# Side-chain substitutions in a minibinder against a DUF4440 domain-containing protein

The site on this DUF4440 domain-containing protein posed a mixed chemical problem: aromatic and aliphatic side chains lay among acidic and polar groups, so a binder had to cover nonpolar surface without stranding hydrogen-bonding partners. A 67-residue minibinder was varied, with each variant built on the running best and substitutions carried forward only where stated. All structures, gains, losses and ties were computed rather than measured.

Target sequence: MHSYNTRQNPDVVTRLLHPSFREVGRSGNRFDYEETLASLKGEANSAGLIHSQDYECIELEPYTQLLLYKSAWVDESCVISTFTQCSSIWVFTGQSWQMQYHQGTPCASFEFVSAVVG

Starting binder: VRLSPEETAEVQRLVREGPDDPEVRRRALAYLRRAFRARGRSRRQAARAAIVFYHTNQLRLVLRQPR

Computed backbone of the complex, before any changes:
């Protein structure tokens, strides 16, 4: 499983991440494109997922989108942790939209809002 | 408000399915349709929001570790 997903994971990152990508993580540490690509080899194969909600997409310029949302980690037992306020800047390169910036800020827990209920 | 059992089951299903899952695509299209119904938003902006939403979900399936 890990080796197969590892081959697909670099393709997703190279397609969707801008070569000048920068991130400020929940840790306060900074990461760039090469560090992000390198981290895929060390990614743990976890059964949990990242839940996200409350998306707001703001046009900063015709080809630049600011995306705001909340996220949290949900493990196999549906225990929720790692609540984060997220921001990303996406740019259109002339060929595709790529993420150029991401920031995660730890935050207080929030109630999940399911799209299915709506 | 905690997730209902039905919502929990849906979250668990999305966890098991990969980035090219047809259900993830169907949800992105549903998001787009809901965004088009919102007042004060152009259709082009709604389409861009849906695209960025879908791409964000694809990235999170491969970049899962908090840092």
């Amino acid at each position: 499983m890990h080796s197969y997903n590892t081959r697909q994971n670099p393709d997703v990152v190279t397609r969707l991440l801008h070569p000048s990508f920068r991130e400020v993580g929940r840790s306060g540490n900074r990461f760039d494109y090469e560090e992000t690509l390198a981290s895929l080899k060390g990614e743990a194969n976890s059964a949990g997922l990242i839940h996200s909600q409350d998306y707001e997409c703001i046009e900063l310029e015709p080809y630049t989108q600011l995306l705001l949302y909340k996220s949290a980690w949900v493990d196999e037992s549906c225990v929720i942790s790692t609540f984060t306020q997220c921001s990303s800047i996406w740019v259109f390169t002339g060929q595709s939209w790529q993420m150029q910036y991401h920031q995660g800020t730890p935050c207080a827990s929030f109630e999940f809002v399911s799209a299915v209920v709506g | 408000v905690r997730l209902s059992p039905e919502e929990t089951a849906e979250v668990q299903r999305l966890v098991r399915e990969g980035p090219d899952d047809p259900e993830v695509r169907r949800r992105a299209l549903a998001y787009l349709r809901r965004a088009f119904r919102a007042r004060g938003r152009s259709r082009r902006q709604a389409a861009r929001a849906a695209i960025v939403f879908y791409h964000t979900n694809q990235l999170r399936l491969v970049l899962r570790q908090p840092r």

## 1. Positions 7, 52 and 62

The first variant combined E to D at position 7 with V to A at positions 52 and 62. Binder E7 had no stable contact, while in helix 3, V52 lay against target W90 and V62 against target N9 and V12. The variant was predicted to rank below the starting binder. A52 met target L67 instead, A62 kept its partners, and D7 grazed target W97. Reduced nonpolar packing may have been responsible.

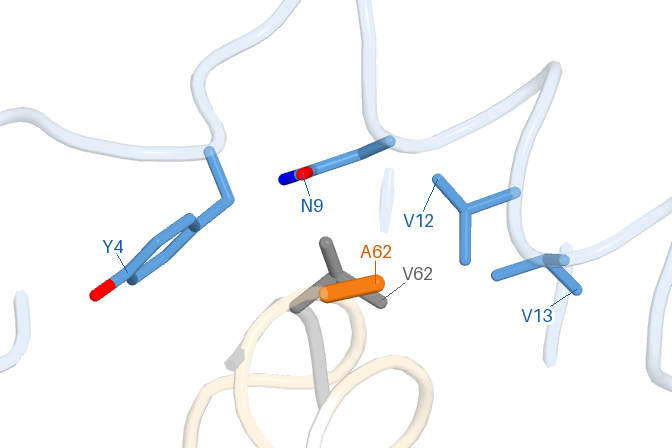
V to A at position 62 beside target N9, V12 and V13, with the old side chain gray, the new one orange and target residues blue. These views use one predicted model apiece and draw its polar contacts as dashes; the text follows the consensus of the predictions, so the two can differ.

## 2. Positions 52 and 59

V to W at position 52 accompanied L to E at position 59. Both original residues touched target W90, and L59 also reached target L16 and M99. Predicted binding was severely impaired. No reliable pose emerged, but crowding by tryptophan and burial of a carboxylate were both plausible causes.

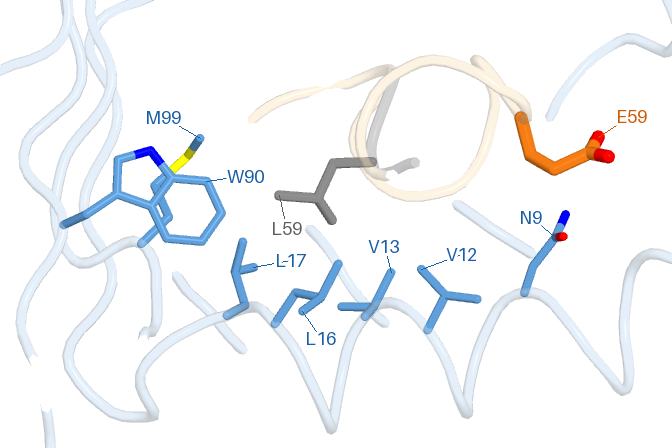
L to E at position 59, overlaid on the earlier pose, with target L16, W90 and M99.

## 3. Positions 3 and 62

L to M at position 3 altered a loop residue with no lasting contact, and V to E at position 62 altered the partner of target N9 and V12. This binder was expected to underperform the running best. M3 stayed free, while E62 retained both neighbors and hydrogen-bonded to the N9 backbone. The binder's tail lost contact with target E43, which, along with desolvating the new charge, may have outweighed that bond.

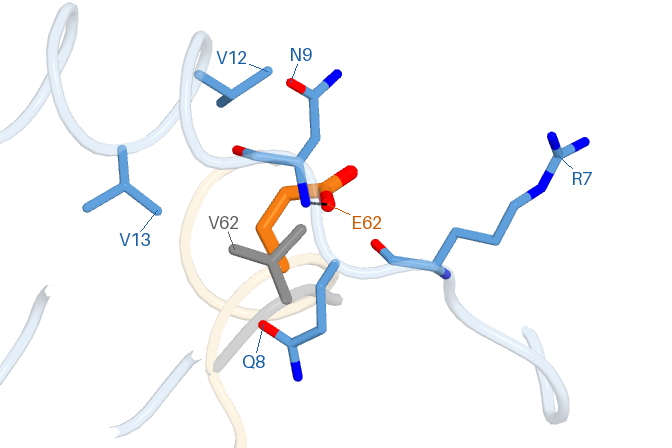
V to E at position 62 with target Q8, N9 and V12.

## 4. Positions 5 and 28

P to A at position 5, in helix 1, was paired with A to G at position 28, in helix 2. Neither original residue steadily touched the target. The variant ranked higher in predicted binding and became the running best. Neither new residue made steady contact, although binder R27 gained a hydrogen bond to target S52. Any benefit was presumably indirect.

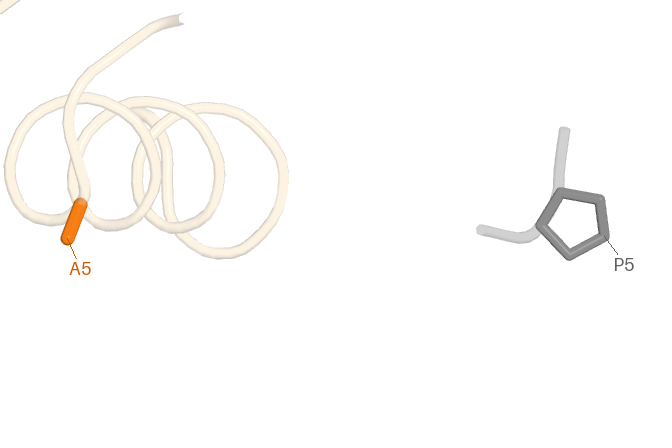
P to A at position 5, with the old binder overlaid on the new pose and no target residue near enough to draw.

## 5. Positions 55 and 59

H to A at position 55 came with L to I at position 59. Both helix 3 residues had covered target L16 and W90, with L59 extending to target L17 and M99. Modelled binding deteriorated sharply, and the binder could not be placed with confidence. Removing the ring, moving the aliphatic branch, or both may have spoiled the fit.

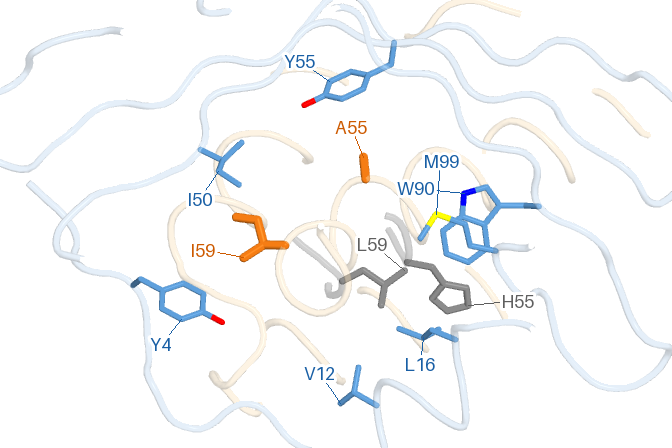
L to I at position 59 and H to A at position 55 with target L16, W90 and M99.

## 6. Position 63

L to R at position 63 replaced a tail residue resting on target V13 and T36. This binder was predicted to outbind the running best and was carried forward. R63 formed a salt bridge with target E23, which probably compensated for the lost leucine packing and for binder Q65 releasing target E43.

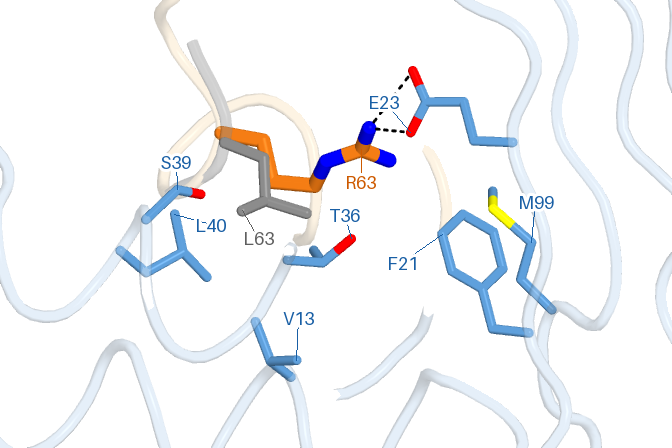
L to R at position 63 with target V13, E23 and T36.

## 7. Positions 52 and 62

V to A was repeated at positions 52 and 62, this time leaving position 7 alone. The valines had contacted target W90 and target N9 and V12, respectively. The prediction placed the variant far below the running best. No dependable pose was obtained, suggesting that helix 3 needed at least one of these valines here.

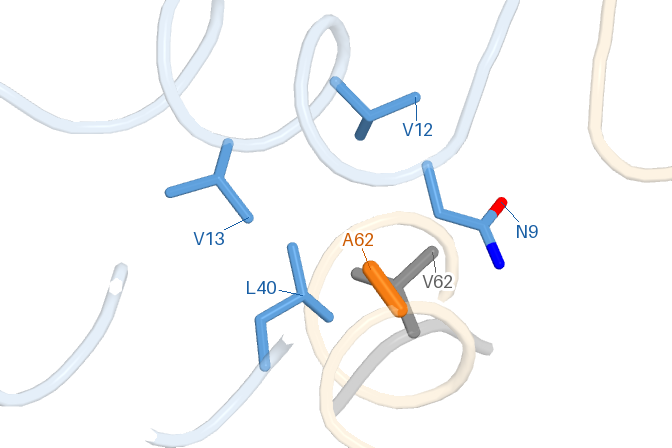
V to A at position 62 with target N9, V12, V13 and L40.

## 8. Position 52

V to A at position 52 was made alone, shortening the side chain against target W90. Computed binding was greatly impaired. A52 touched target L67 instead, and binder E7 lost its contacts with target F92 and W97. In this background, valine's reach toward W90 appeared important.

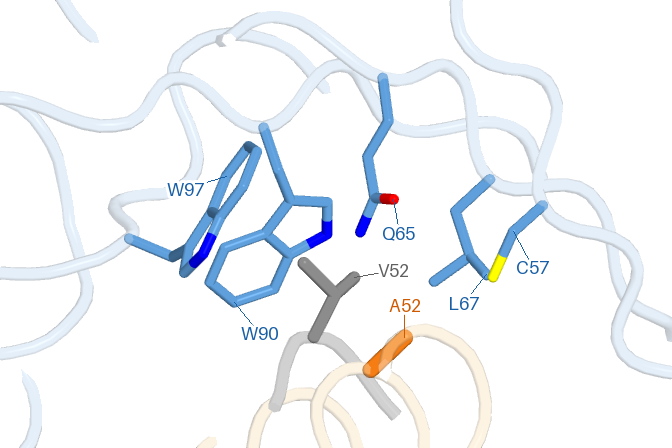
V to A at position 52 with target L67, W90 and W97.

## 9. Positions 41, 63 and 64

The loop substitutions were R to M at position 41, R to F at position 63 and R to E at position 64. R41 had no regular partner, R63 paired with target E23, and R64 hydrogen-bonded to the backbone of target S46 and G48. The variant was expected to outbind the running best and replaced it.

F63 settled against target T36 and L40, E64 bonded to the target S46 backbone despite the like charge of target E43 nearby, and M41 remained free. The pose also shifted: binder V1 made a backbone hydrogen bond with target C57, and binder R2 a salt bridge with target E56. Both aromatic packing and repositioning may have helped, so no single substitution could be credited.

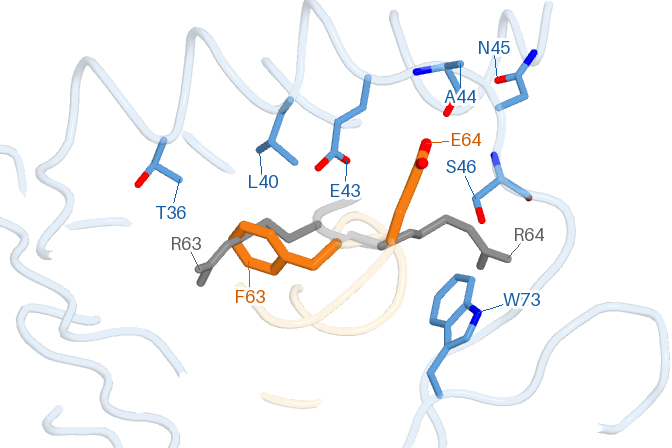
R to E at position 64 and R to F at position 63 with target T36, L40, E43 and S46.

## 10. Position 52

V to A at position 52 was retested in the shifted pose, where valine touched target Q65, L67, W90 and W97. The variant was predicted to rank alongside the running best. A52 still reached Q65 and W90, which may explain why a previously costly truncation was tolerated.

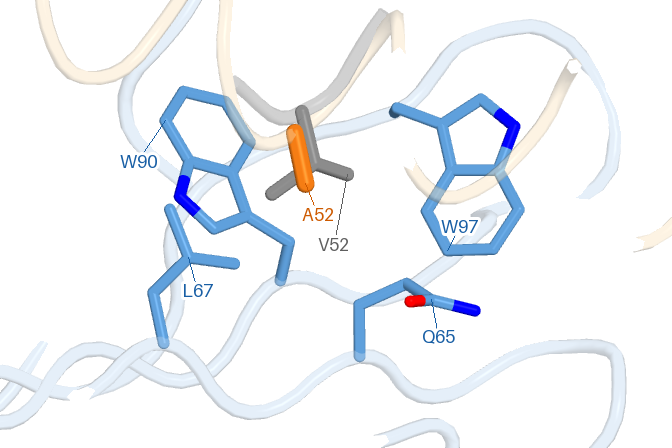
V to A at position 52 with target Q65, L67, W90 and W97.

## 11. Position 62

V to A at position 62 trimmed a residue that packed against target N9 and V12 and bonded to N9 through its backbone. Predicted binding was essentially unchanged. A62 leaned on target Q8 instead, suggesting that valine's contacts were dispensable in this pose.

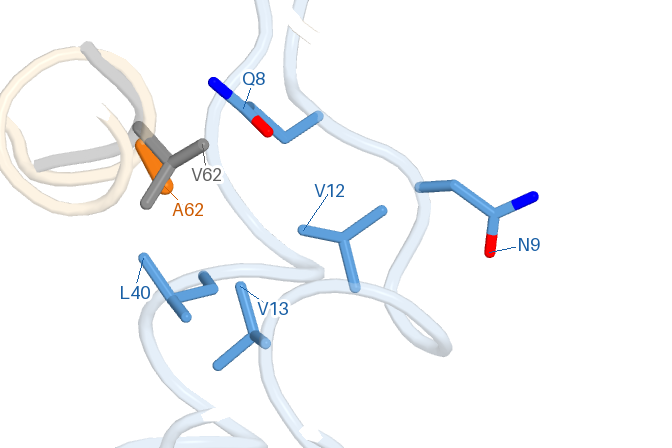
V to A at position 62 with target Q8, N9 and V12.

## 12. Positions 53 and 62

F to W at position 53 enlarged the residue on target Y55 and C57, and V to I at position 62 enlarged that on target N9 and V12. The binder underperformed the running best in the prediction. W53 kept the same partners, whereas I62 met target V12 and V13 and lost the backbone bond to N9. Extra bulk at either position may have fitted poorly.

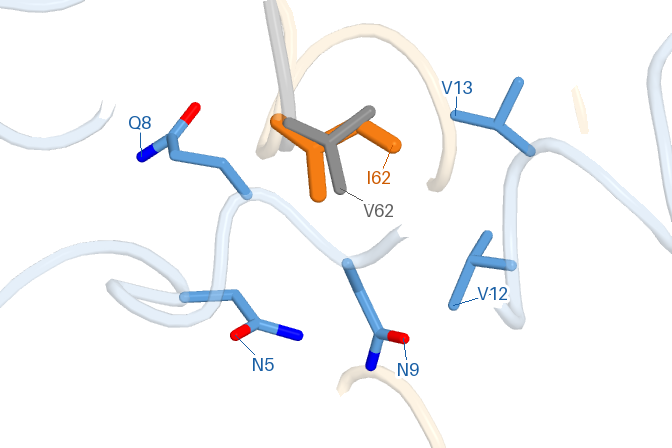
V to I at position 62 with target N9, V12 and V13.

## 13. Positions 45, 55 and 65

This variant carried Q to N at position 45, H to W at position 55 and Q to M at position 65. Q45 had brushed target E59, H55 covered target L16 and W90, and binder Q65 met target W73. Its expected binding was about level with the running best. N45 hydrogen-bonded to target E59 and Q65, while the other replacements preserved their contacts. The new bonds perhaps only repaid the cost of displacing water.

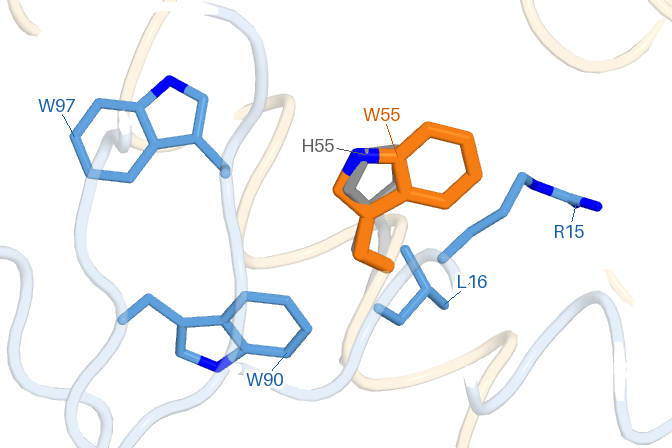
H to W at position 55 with target R15, L16 and W90.

## 14. Positions 12, 48 and 51

Q to R at position 12 joined R to K at position 48 and I to L at position 51. Q12 had hydrogen-bonded to target S52, R48 engaged target E59, P62 and W97, and I51 also rested on W97. Modelled binding was much weaker. K48 preserved the salt bridge to E59, but R12 only skimmed the S52 region and L51 scarcely reached W97. Either loosened contact could have contributed.

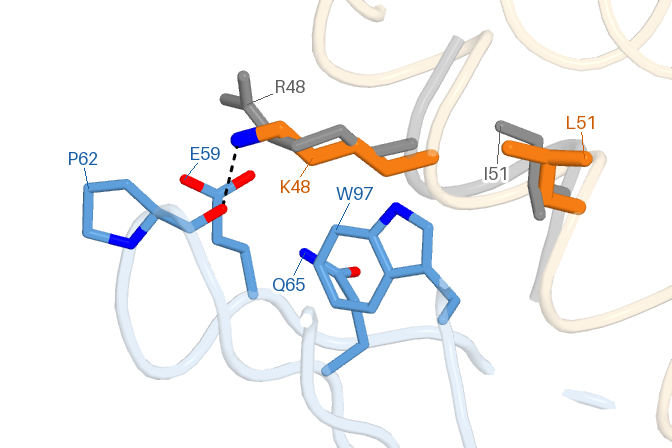
R to K at position 48 and I to L at position 51 with target E59, P62 and W97.

## 15. Position 45

Q to E at position 45 changed a helix 3 residue in marginal contact with target E59. The binder was predicted to match the running best. E45 brought a like charge close to E59, but water may have screened the repulsion.

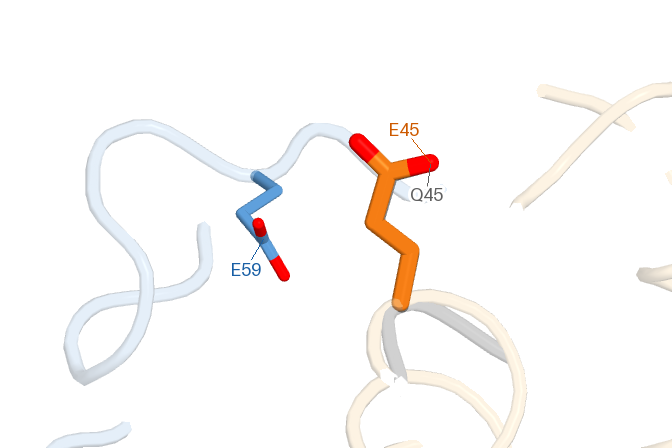
Q to E at position 45 with target E59.

## 16. Positions 12 and 20

Q to E at position 12, in helix 1, accompanied D to A at loop position 20. Q12 had hydrogen-bonded to the side chain and backbone of target S52, and D20 to target Q8. Computed binding fell far below that of the running best. Neither replacement kept those bonds. Glutamate lacks glutamine's side-chain donor, a plausible cause, although the substitutions were not separated.

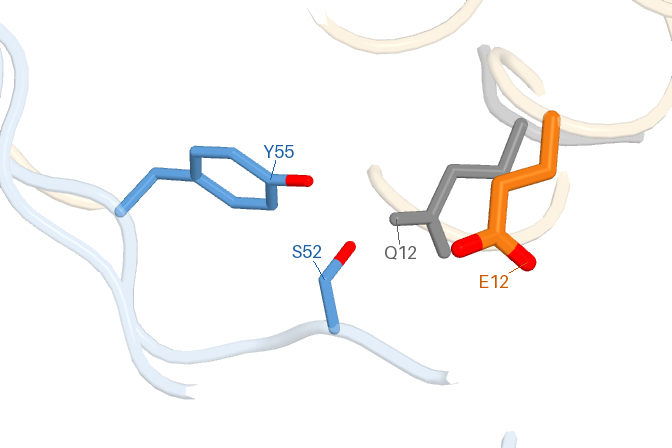
Q to E at position 12 with target S52 and Y55.

## 17. Position 5

A to V at position 5 enlarged a residue that by now touched target V113. Predicted binding stayed about the same. V5 kept that partner, and its added bulk apparently found little more to cover.

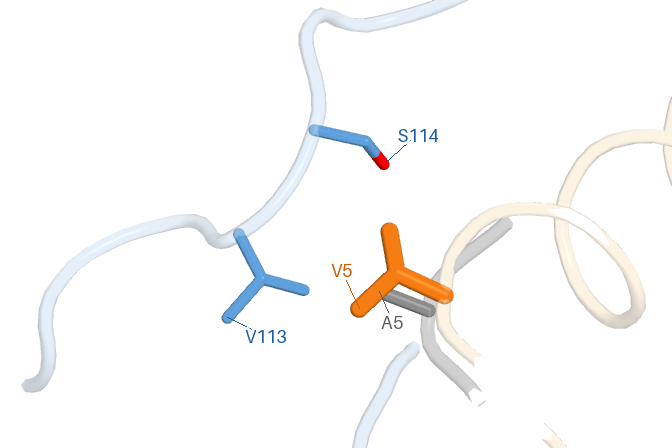
A to V at position 5 with target V113 and S114.

## 18. Positions 36 and 52

F to D at position 36, in helix 2, was combined with V to K at position 52. F36 had covered target C57, and V52 sat among target Q65, L67, W90 and W97. The binder was expected to fall far short of the running best. No credible pose was found, consistent with a penalty for placing charge at either nonpolar contact.

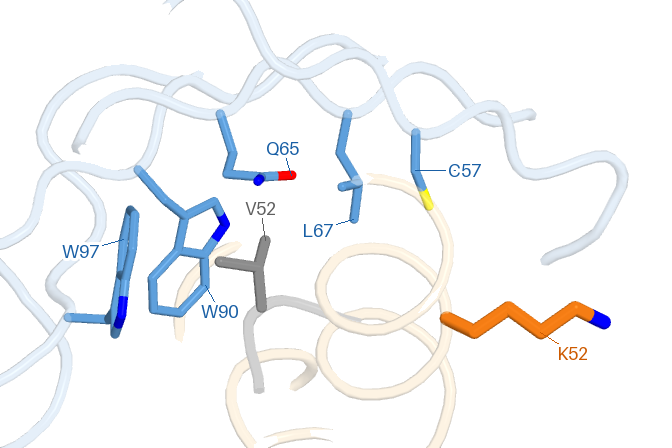
V to K at position 52, overlaid on the earlier pose, with target L67, W90 and W97.

## 19. Positions 55 and 60

H to N at position 55 was paired with R to L at position 60. In helix 3, H55 had contacted target L16 and W90, and R60 target I50 and Y69. The variant was predicted to rank above the running best and was kept. Both replacements retained those partners, and binder Q58 gained contact with L16, as it had in several unimproved variants. Leucine may have suited its nonpolar neighbors better than arginine, but the contacts did not settle the cause.

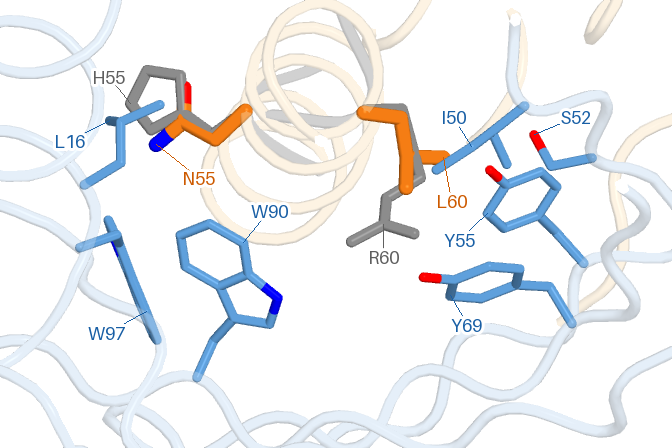
R to L at position 60 and H to N at position 55 with target L16, I50, Y69 and W90.

## The resulting design and the site's preferences

Variant 19 was the overall best, with predicted binding far better than the start and a confidently modelled interface. It carried A5, G28, M41, N55, L60, F63 and E64.

Final binder: VRLSAEETAEVQRLVREGPDDPEVRRRGLAYLRRAFRARGMSRRQAARAAIVFYNTNQLLLVFEQPR

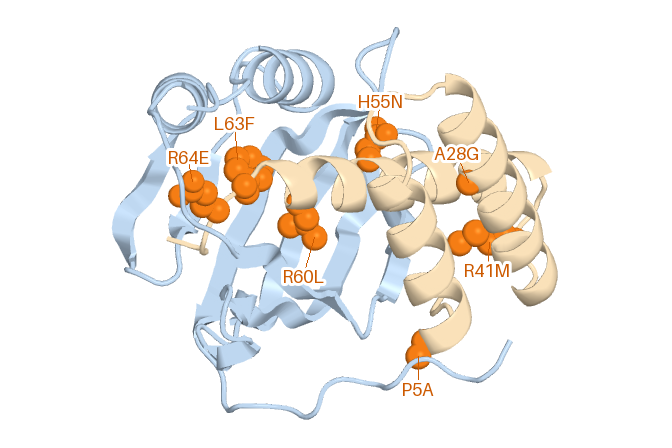
The final complex, with the target pale blue, the binder pale orange and side chains differing from the start as orange spheres.

The predictions favored a largely nonpolar face on helix 3: I51 against target W97, V52 against target L67 and W90, L59 against target L16, W90 and M99, and L60 against target I50 and Y69. Binder F36 and F53 covered target C57 and Y55. Around this face, the preferred design kept polar anchors from binder Q12, R2, R48 and R67 to target S52, E56, E59 and E23, respectively. Position 63 accommodated either arginine reaching target E23 or phenylalanine covering target T36 and L40. Position 55 accepted histidine, asparagine or tryptophan in the combinations tried, and position 45 tolerated other polar residues.

The predictions disfavored variants that put charge at binder positions 36, 52, 59 or 62, added bulk at 52, 53 or 62, replaced Q12, or exchanged leucine and isoleucine at 51 or 59, although all these warnings came from combined substitutions. Alanine at 52 was tolerated only after the pose shifted, so valine remained the safer predicted choice.